The target is a ketosteroid isomerase-related protein from Alphaproteobacteria, and the binder is a 122-residue nanobody (VHH).

Target sequence: MTIHEIARAFTAACAEGRDADAQAFWADDVVSVEAMSGPMARAEGREALLAKARWWHENHEIHGVTVEGPWPNGDQFAVKFWMDVTPKGAARMQMDEIGLYTVRDGRIVEERFFYVTE

Starting nanobody: QVQLVESGGGSVQPGGSLRLSCVVSGYTSSVNSIGWFRQVPGKGLEWVSGIKLESGTTYYADSVKGRFTISQDNAKNTVYLQMNSLKPEDTAMYYCAAYGKDTGGFGLPPYWGKGTQVTVSS

Structure prediction before any mutation:
């Protein structure tokens, strides 16, 4: 698959809540990097990312998600997420973030997220 | 910038108690909620308890309800987690984390402490 085909398929899976389809693009050695510090700042390997995704879904009530993109450039593509969620023990909130995905050999090898950390 | 510092971890026997502290500093008026999370090495992060700072409303995971109590002391910018009737399965690195008014990626708390270890063993 080309980078454009991967980016389109991944973005559509995210927009439609098809988590397994989106996660199928992860390489075995994929890395996830957050814009914050702490235990969630970096996760390495497919199993760690699956654990992170499971934790996220167990700890948030989802009210809405909007996905914009993709914007391919070279071996990368960007996607913008808007989310309306209530995290456990917190107030309902809305957030925007950009995910930057790096592709190698038809697989996502890195996801890197960008958002404000005040 | 918001900073969080945990303390109060340690080793205890089953049935024992510990009180964790989370001191919040920086632009504290931007923080609306504090949560406690825990992680066993190699396992996923688990939410434990939370508090909405303005209302004082408290929340607990089912696994700790009735044993743990979250509270706040606004004069000290501190949130506490009183942990009673501790069990070996409560052994973990405990983190406090904060949600700001307009920040956070994928609903993750944008501000985290470095953690404090709690070990419960006979």
């Amino acid at each position: 698959m080309t980078i454009h085909e991967i980016a389109r398929a991944f973005t559509a899976a995210c927009a439609e809540g098809r988590d397994a389809d989106a996660q199928a693009f992860w390489a075995d050695d994929v890395v996830s990097v957050e814009a914050m510090s702490g235990p969630m700042a970096r996760a390495e390997g497919r199993e760690a990312l699956l654990a992170k995704a499971r934790w996220w879904h167990e700890n948030h009530e989802i009210h809405g998600v909007t996905v914009e993109g993709p914007w391919p450039n070279g071996d990368q593509f960007a996607v913008k997420f808007w989310m309306d969620v209530t995290p456990k023990g917190a107030a309902r909130m809305q957030m925007d973030e950009i995910g930057l995905y790096t592709v190698r050999d038809g697989r996502i090898v890195e996801e890197r997220f960008f958002y404000v950390t005040e | 910038q918001v900073q969080l510092v945990e303390s109060g971890g340690g080793s205890v026997q089953p049935g024992g108690s510990l009180r964790l502290s989370c001191v919040v500093s920086g632009y504290t008026s931007s923080v609306n909620s504090i949560g406690w999370f825990r992680q066993v090495p190699g396992k996923g992060l688990e939410w434990v308890s939370g508090i909405k700072l303005e209302s004082g409303t408290t929340y607990y995971a089912d696994s700790v309800k009735g044993r743990f109590t979250i509270s706040q002391d606004n004069a000290k910018n501190t949130v506490y987690l009183q942990m009673n009737s501790l069990k070996p399965e409560d052994t973990a690195m405990y983190y406090c984390a904060a949600y700001g008014k307009d920040t956070g990626g994928f609903g993750l708390p944008p501000y985290w402490g470095k953690g404090t270890q709690v070990t419960v063993s006979s």

The site combines a helix bearing target W55 and W56 with strands that include H60, M83 and M93 through E97. Around them lie target loops at M36 to M40, K88 to R92 and Y115 to E118. Numbering is sequential along each chain and follows no antibody scheme.

Every structure and outcome here is a computational prediction, and none comes from an experiment. Each candidate is made from the baseline, the best design up to that point, and compared with it.

## Candidate 1: G105N and F106Y

G105N and F106Y, neighbours in CDR3, together give a predicted loss. They add an amide side chain and a ring hydroxyl to the loop. Neither this candidate nor the starting nanobody can be placed reliably on the target, so contacts cannot explain the difference. The start remains the baseline.

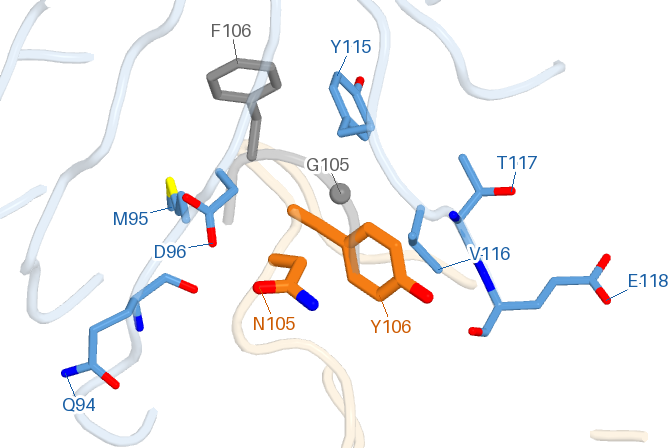
G105N and F106Y near target Q94, M95, D96 and Y115 to E118, with the old binder laid onto the new pose, old side chains in gray, new ones in orange and target residues in blue. Only one of the repeated predictions is pictured each time, with dashes for its possible hydrogen bonds; the discussion ignores those that don't recur across predictions.

## Candidate 2: F106M

F106M in CDR3 leaves predicted binding about where it was. A flexible thioether replaces a rigid ring while keeping the position hydrophobic, and the binding mode is uncertain with either. The edit is not kept.

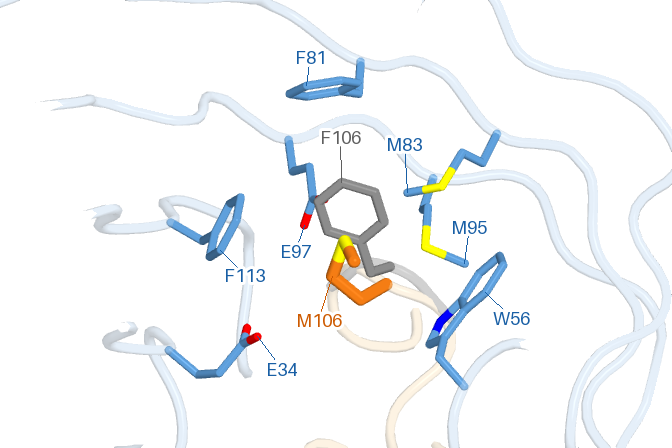
F106M among target E34, W56, F81, M83, M95, E97 and F113.

## Candidate 3: G100L and P110A

With G100L and P110A, on either flank of CDR3, the nanobody outperforms the baseline in silico. It now has a well-defined pose, although the new residues contribute little contact: binder L100 grazes target M93, T117 and E118, and binder A110 just reaches target M36.

Replacing glycine restricts the backbone, while replacing proline frees it, so the pair may help CDR3 adopt a shape that fits the site. Their separate effects are unknown, and both enter the baseline.

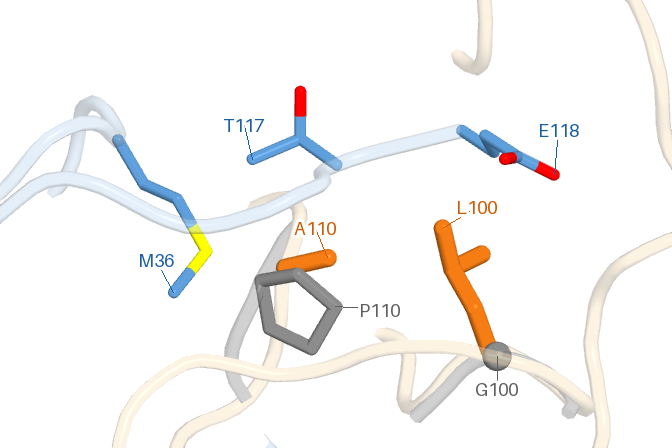
G100L and P110A with target M36, T117 and E118.

## Candidate 4: F106Y and L108A

The CDR3 pair F106Y and L108A is expected to reduce affinity sharply. In the baseline, binder F106 rests against target W56, M83, E97 and F113, and its backbone hydrogen-bonds to W56 and E97. Binder L108 fits against target M36, M40 and W55.

After the edits, no dependable pose remains. Alanine is probably too short to cover the hydrophobic patch that leucine reaches, though the added hydroxyl at 106 may also matter. Both edits are dropped.

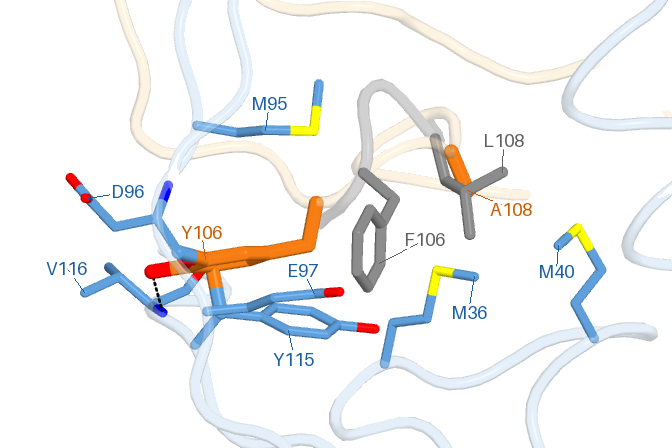
F106Y and L108A with target M36, M40, M95 to E97, Y115 and V116.

## Candidate 5: S33T and G105E

S33T in CDR1 and G105E in CDR3 make a much poorer predicted binder. Beforehand, binder S33 lies against target A90, and binder G105 skims target M95, E97 and Y115. Afterwards, the nanobody's placement is uncertain. A glutamate at 105 could crowd the loop and repel target E97, but the branched threonine cannot be ruled out as a cause. The baseline stands.

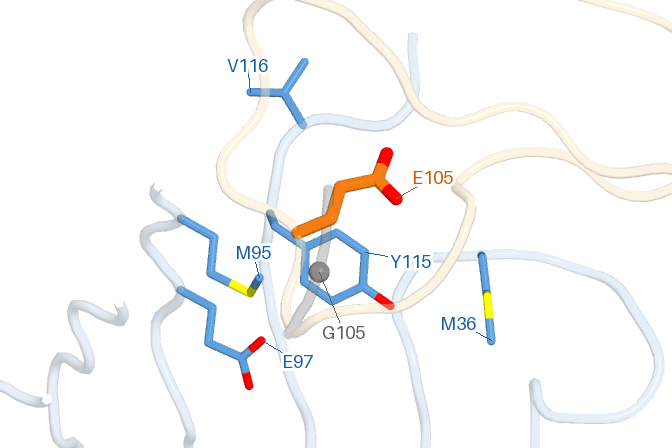
G105E near target M36, M95, E97, Y115 and V116.

## Candidate 6: G107I

G107I, alone in CDR3, brings a large predicted loss. The backbone of binder G107 hydrogen-bonds to target H60, whereas the isoleucine variant has no reliable pose. A bulky, β-branched residue may lack room here, or may disfavor backbone angles open to glycine. G107 stays.

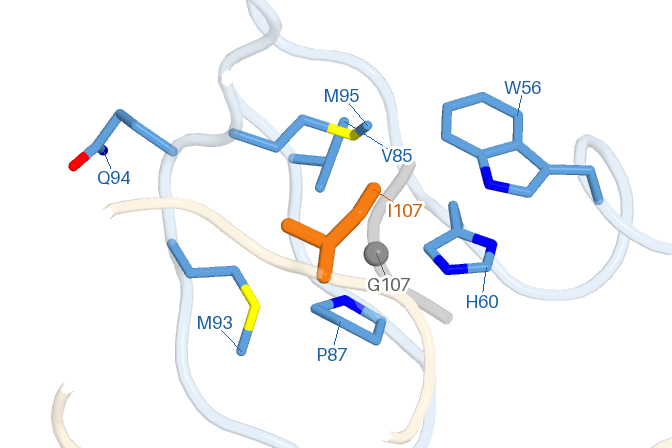
G107I with target W56, H60, V85, P87 and M93 to M95.

## Candidate 7: S33A and Y59D

Combining S33A in CDR1 with Y59D in CDR2 is expected to enhance affinity. Binder A33 keeps the serine's contact with target A90, while binder D59 only brushes target G89, where the tyrosine sat closely.

Nearby, binder N32 gains a hydrogen bond to the backbone of target A91, binder K52 shifts from target A91 to G89, and binder W47 leaves G89. Binder W112 also meets target M40. The smaller side chains may let the target loop settle more favorably against CDR1, though neither edit can be credited alone. Both are carried forward.

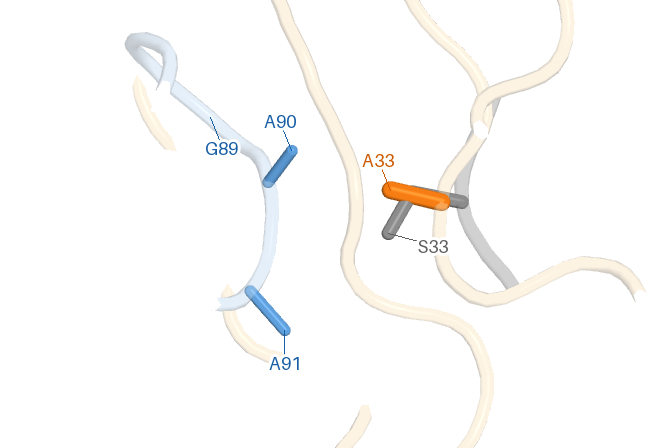
S33A beside target G89, A90 and A91.

## Candidate 8: F106Y and L108F

The candidate carrying F106Y and L108F in CDR3 underperforms in silico. Binder Y106 retains the backbone hydrogen bonds to target W56 and E97, and trades contact with target F113 for F81. Binder F108 keeps the leucine's partners and extends to target E34, K52 and W56. In the binder framework, W47 regains target G89, and W112 moves from target M40 to S37.

The larger rings may fit with some strain, but the contacts offer no clear reason for the loss. Neither edit is retained.

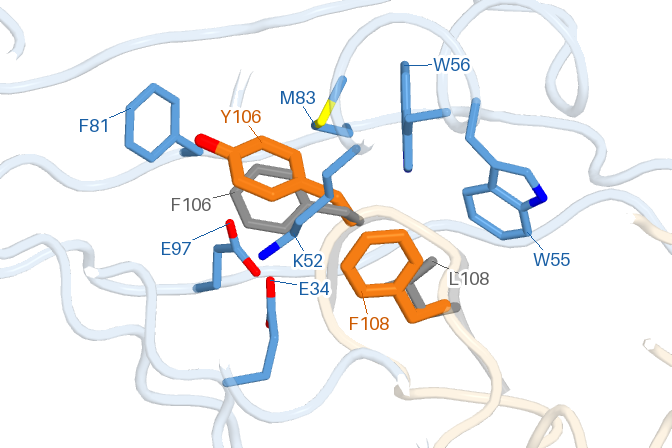
F106Y and L108F among target E34, K52, W55, W56, F81, M83 and E97.

## Candidate 9: K52V and F106G

K52V in CDR2 and F106G in CDR3 yield a predicted gain. At binder position 52, lysine contacts target G89 and A90, whereas valine sits against A90 and A91, a reasonable match for their methyl groups. Binder G106 gives up the ring's hydrophobic contacts but preserves the backbone hydrogen bonds to target W56 and E97. Binder N32 gains contact with target A91, while binder Y95 and Y99 lose target P39 and M93, respectively.

The ring at 106 is therefore dispensable in this combination, which suggests that the backbone does the essential work there. Either edit could drive the gain, and both join the baseline.

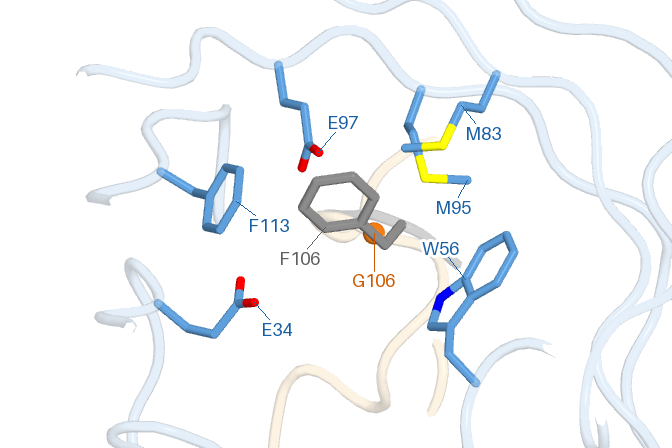
F106G with target E34, W56, M83, M95, E97 and F113.

## Candidate 10: Y111K

Y111K, at the end of CDR3, makes a better predicted binder. The tyrosine hydrogen-bonds to the backbone of target T117, while the lysine makes only glancing contact with T117 and E118. Binder Y95 recovers target P39. A positive charge near the target's acidic C-terminal end is a plausible benefit, although the direct contacts alone do not explain the result. K111 is kept.

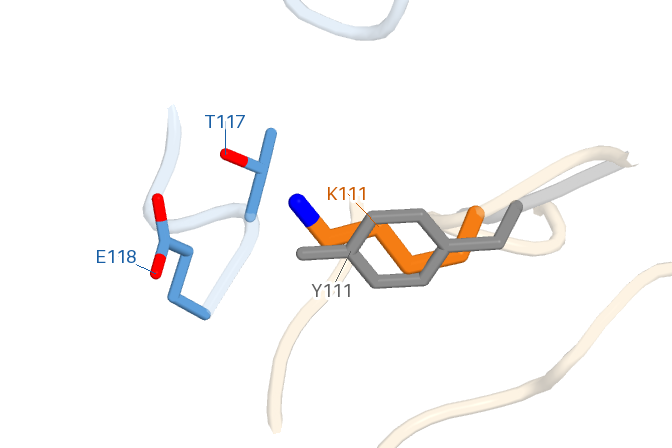
Y111K beside target T117 and E118.

## Candidate 11: N32A and K111T

N32A in CDR1 with K111T in CDR3 is expected to reduce affinity. Binder N32 lies against target A91 and hydrogen-bonds to its backbone, while alanine has no lasting contact. Binder T111 still grazes target T117 but no longer reaches E118. Removing the amide, the positive charge or both could account for the loss. The baseline is unchanged.

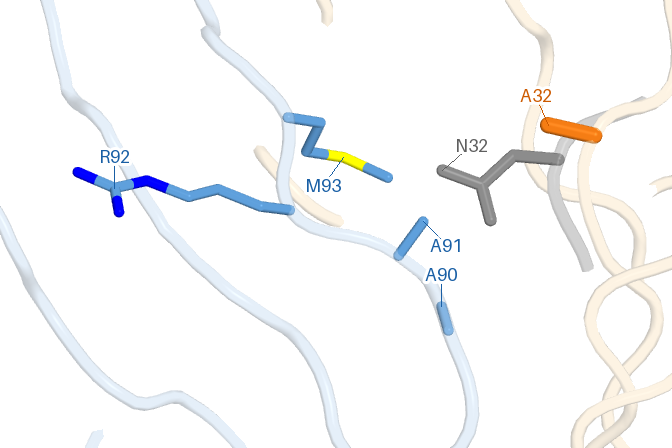
N32A near target A90, A91, R92 and M93.

## Candidate 12: G50F and I51E

With G50F and I51E in CDR2, the design underperforms by a wide margin in silico. Both original residues lightly touch target G89. Binder F50 now presses against target K88 and G89, while binder E51 has no stable partner on the target.

Binder T103 picks up target T117, but binder N32 loses its hold on target A91, and binder L45 loses its backbone hydrogen bond to target W55. The new ring may displace the target loop, and a charge at the normally inward-facing position 51 may disturb CDR2. Both edits are discarded.

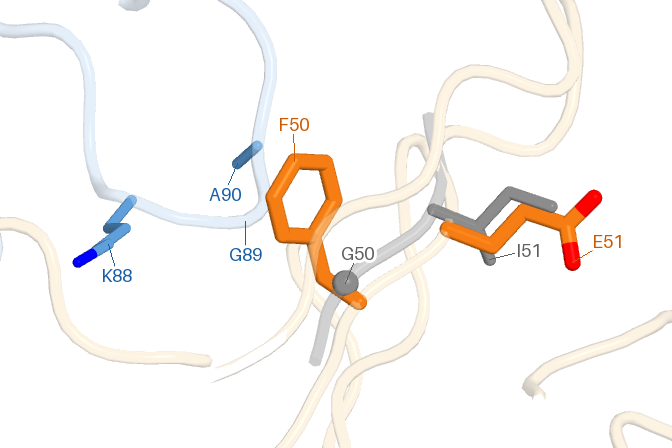
G50F and I51E beside target K88, G89 and A90.

## Candidate 13: D102Q and G107Y

D102Q and G107Y, both in CDR3, produce a poorer predicted binder. The faint contacts of binder D102 with target M93 and Q94 disappear with glutamine. Binder Y107 leans on target K52 and W56 but lacks the glycine's backbone hydrogen bond to H60.

Binder G106 also loses its bond to target W56, and binder L108 and W112 lose target E34 and M40, respectively. This fits a side chain at 107 distorting the loop, although D102Q may contribute. Neither edit goes forward.

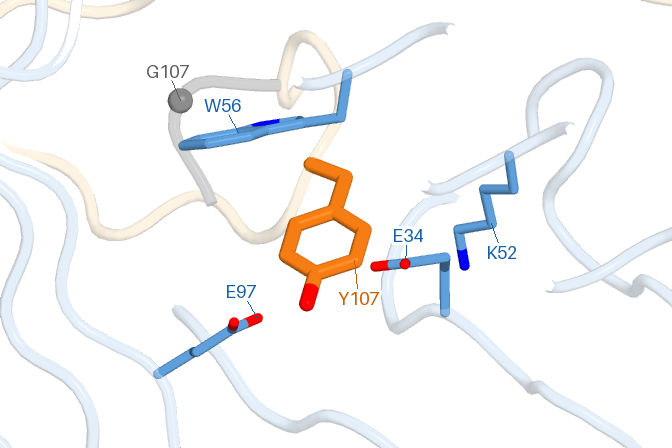
G107Y with target E34, K52, W56 and E97, the old binder overlaid on the new pose.

## Candidate 14: D59S and L108W

D59S in CDR2 and L108W in CDR3 bring no clear change in predicted affinity. Binder position 59 remains at the fringe of target G89. Binder W108 keeps the leucine's contacts with target E34, M36, M40 and W55, adds target K52 and W56, and hydrogen-bonds to E34. Binder L45 gains contact with target W55, and binder W112 moves from target M40 to M36.

The patch seems able to accommodate a large ring, but the extra contact brings no net benefit in this pair. The baseline keeps D59 and L108.

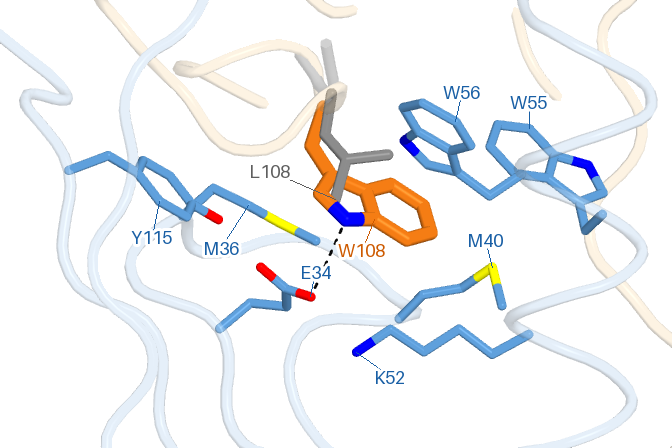
L108W among target E34, M36, M40, K52, W55, W56 and Y115.

## Candidate 15: A33D and V52M

A33D in CDR1 and V52M in CDR2 perform on a par with the baseline in silico. Binder M52 touches target A90 and A91 as valine does. Binder D33 stays against target A90 and forms a hydrogen bond to the backbone of A91, while binder N32 loses its bond and contact there.

One polar link may simply substitute for another. Binder K111 gains a salt bridge to target E118, and binder Q1 and T103 meet target E118 and T117, respectively, without an overall advantage. The edits are not adopted.

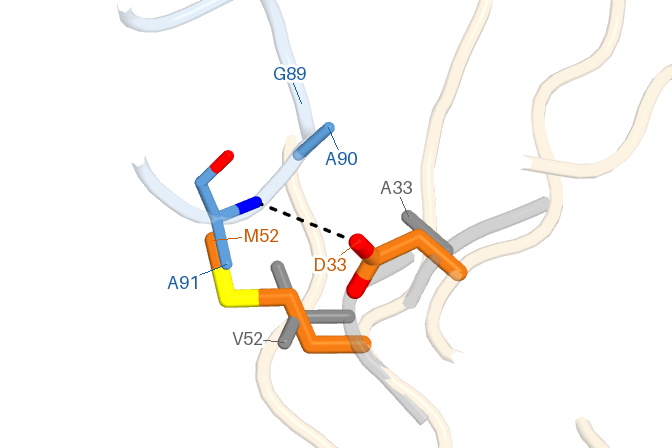
V52M and A33D beside target G89, A90 and A91.

## Candidate 16: T103R

T103R in CDR3 is expected to enhance affinity. The threonine contacts target V116 and hydrogen-bonds to its backbone. The arginine stretches along target V116, T117 and E118 and bonds to the backbone of E118 instead, while binder Q1 also gains contact with E118. A long side chain with a positive, hydrogen-donating tip appears well suited to this acidic tail. R103 enters the baseline.

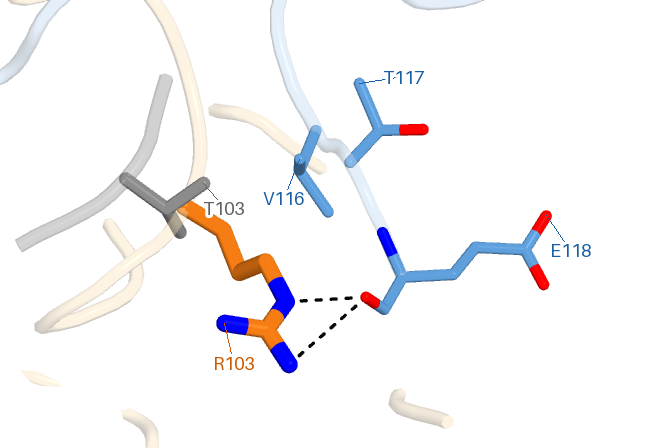
T103R alongside target V116, T117 and E118.

## Candidate 17: G107V

G107V in CDR3 results in a predicted loss. The valine contacts target W56, and its backbone hydrogen-bonds to W56 in place of H60. Binder G106 loses its own bond to W56, binder G104 loses its backbone pairing with target V116, and binder R103 leaves target T117.

New contacts from binder L45 to target W55 and binder Y99 to target M95 apparently do not compensate. Together with the isoleucine and tyrosine variants, this suggests that the loop fits best with glycine here. G107 is retained.

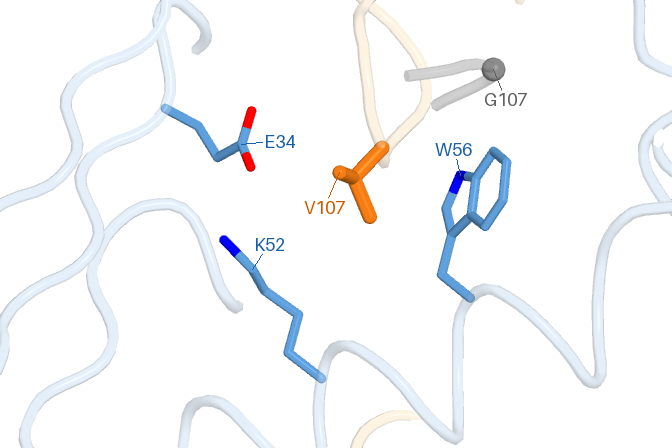
G107V with target E34, K52 and W56, the old binder overlaid on the new pose.

## The resulting design

Candidate 16 is the best overall, a far better predicted binder than the start, with a confidently modelled interface. It carries S33A, K52V, Y59D, G100L, T103R, F106G, P110A and Y111K.

Final nanobody: QVQLVESGGGSVQPGGSLRLSCVVSGYTSSVNAIGWFRQVPGKGLEWVSGIVLESGTTDYADSVKGRFTISQDNAKNTVYLQMNSLKPEDTAMYYCAAYLKDRGGGGLPAKWGKGTQVTVSS

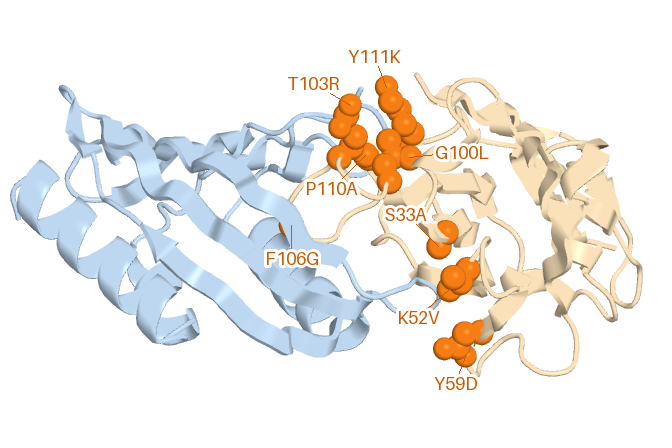
The whole final complex, with the target in pale blue, the binder in pale orange and side chains that differ from the start as orange spheres.

## What the predictions favor

The predictions favor a glycine-rich CDR3 that engages the target through its backbone: binder G104 with target V116, G106 with target W56 and E97, and G107 with target H60. The case for glycine is strongest at 107, where single edits isolate it. On the flanks, binder L100 and A110 are favored as a pair, probably for loop shape.

Hydrophobic side chains cover the target patch around M36, P39, M40 and W55. They come from binder L108 and the framework residues F37, L45, Y95 and W112, although no edit tests those framework positions. Leucine is sufficient at 108, and candidates with aromatic rings there show no advantage.

At the target's K88 to A91 loop, the favored arrangement is compact nonpolar residues at binder 33 and 52, with N32 hydrogen-bonding to the backbone of target A91. Aspartate at 33 with methionine at 52 is a comparable alternative. At the target's tail, long, positively charged side chains are favored: binder R103 runs along V116 to E118, and in the final model binder K111 bonds to the backbone of T117 and forms a salt bridge with E118.

The predictions argue most directly against bulky or branched residues at binder 107. With less certainty, because the edits come in pairs, they also argue against glutamate or asparagine at binder 105, tyrosine at 106, alanine at 108, a large ring at 50 with a charge at 51, and removing the N32 amide together with the K111 charge.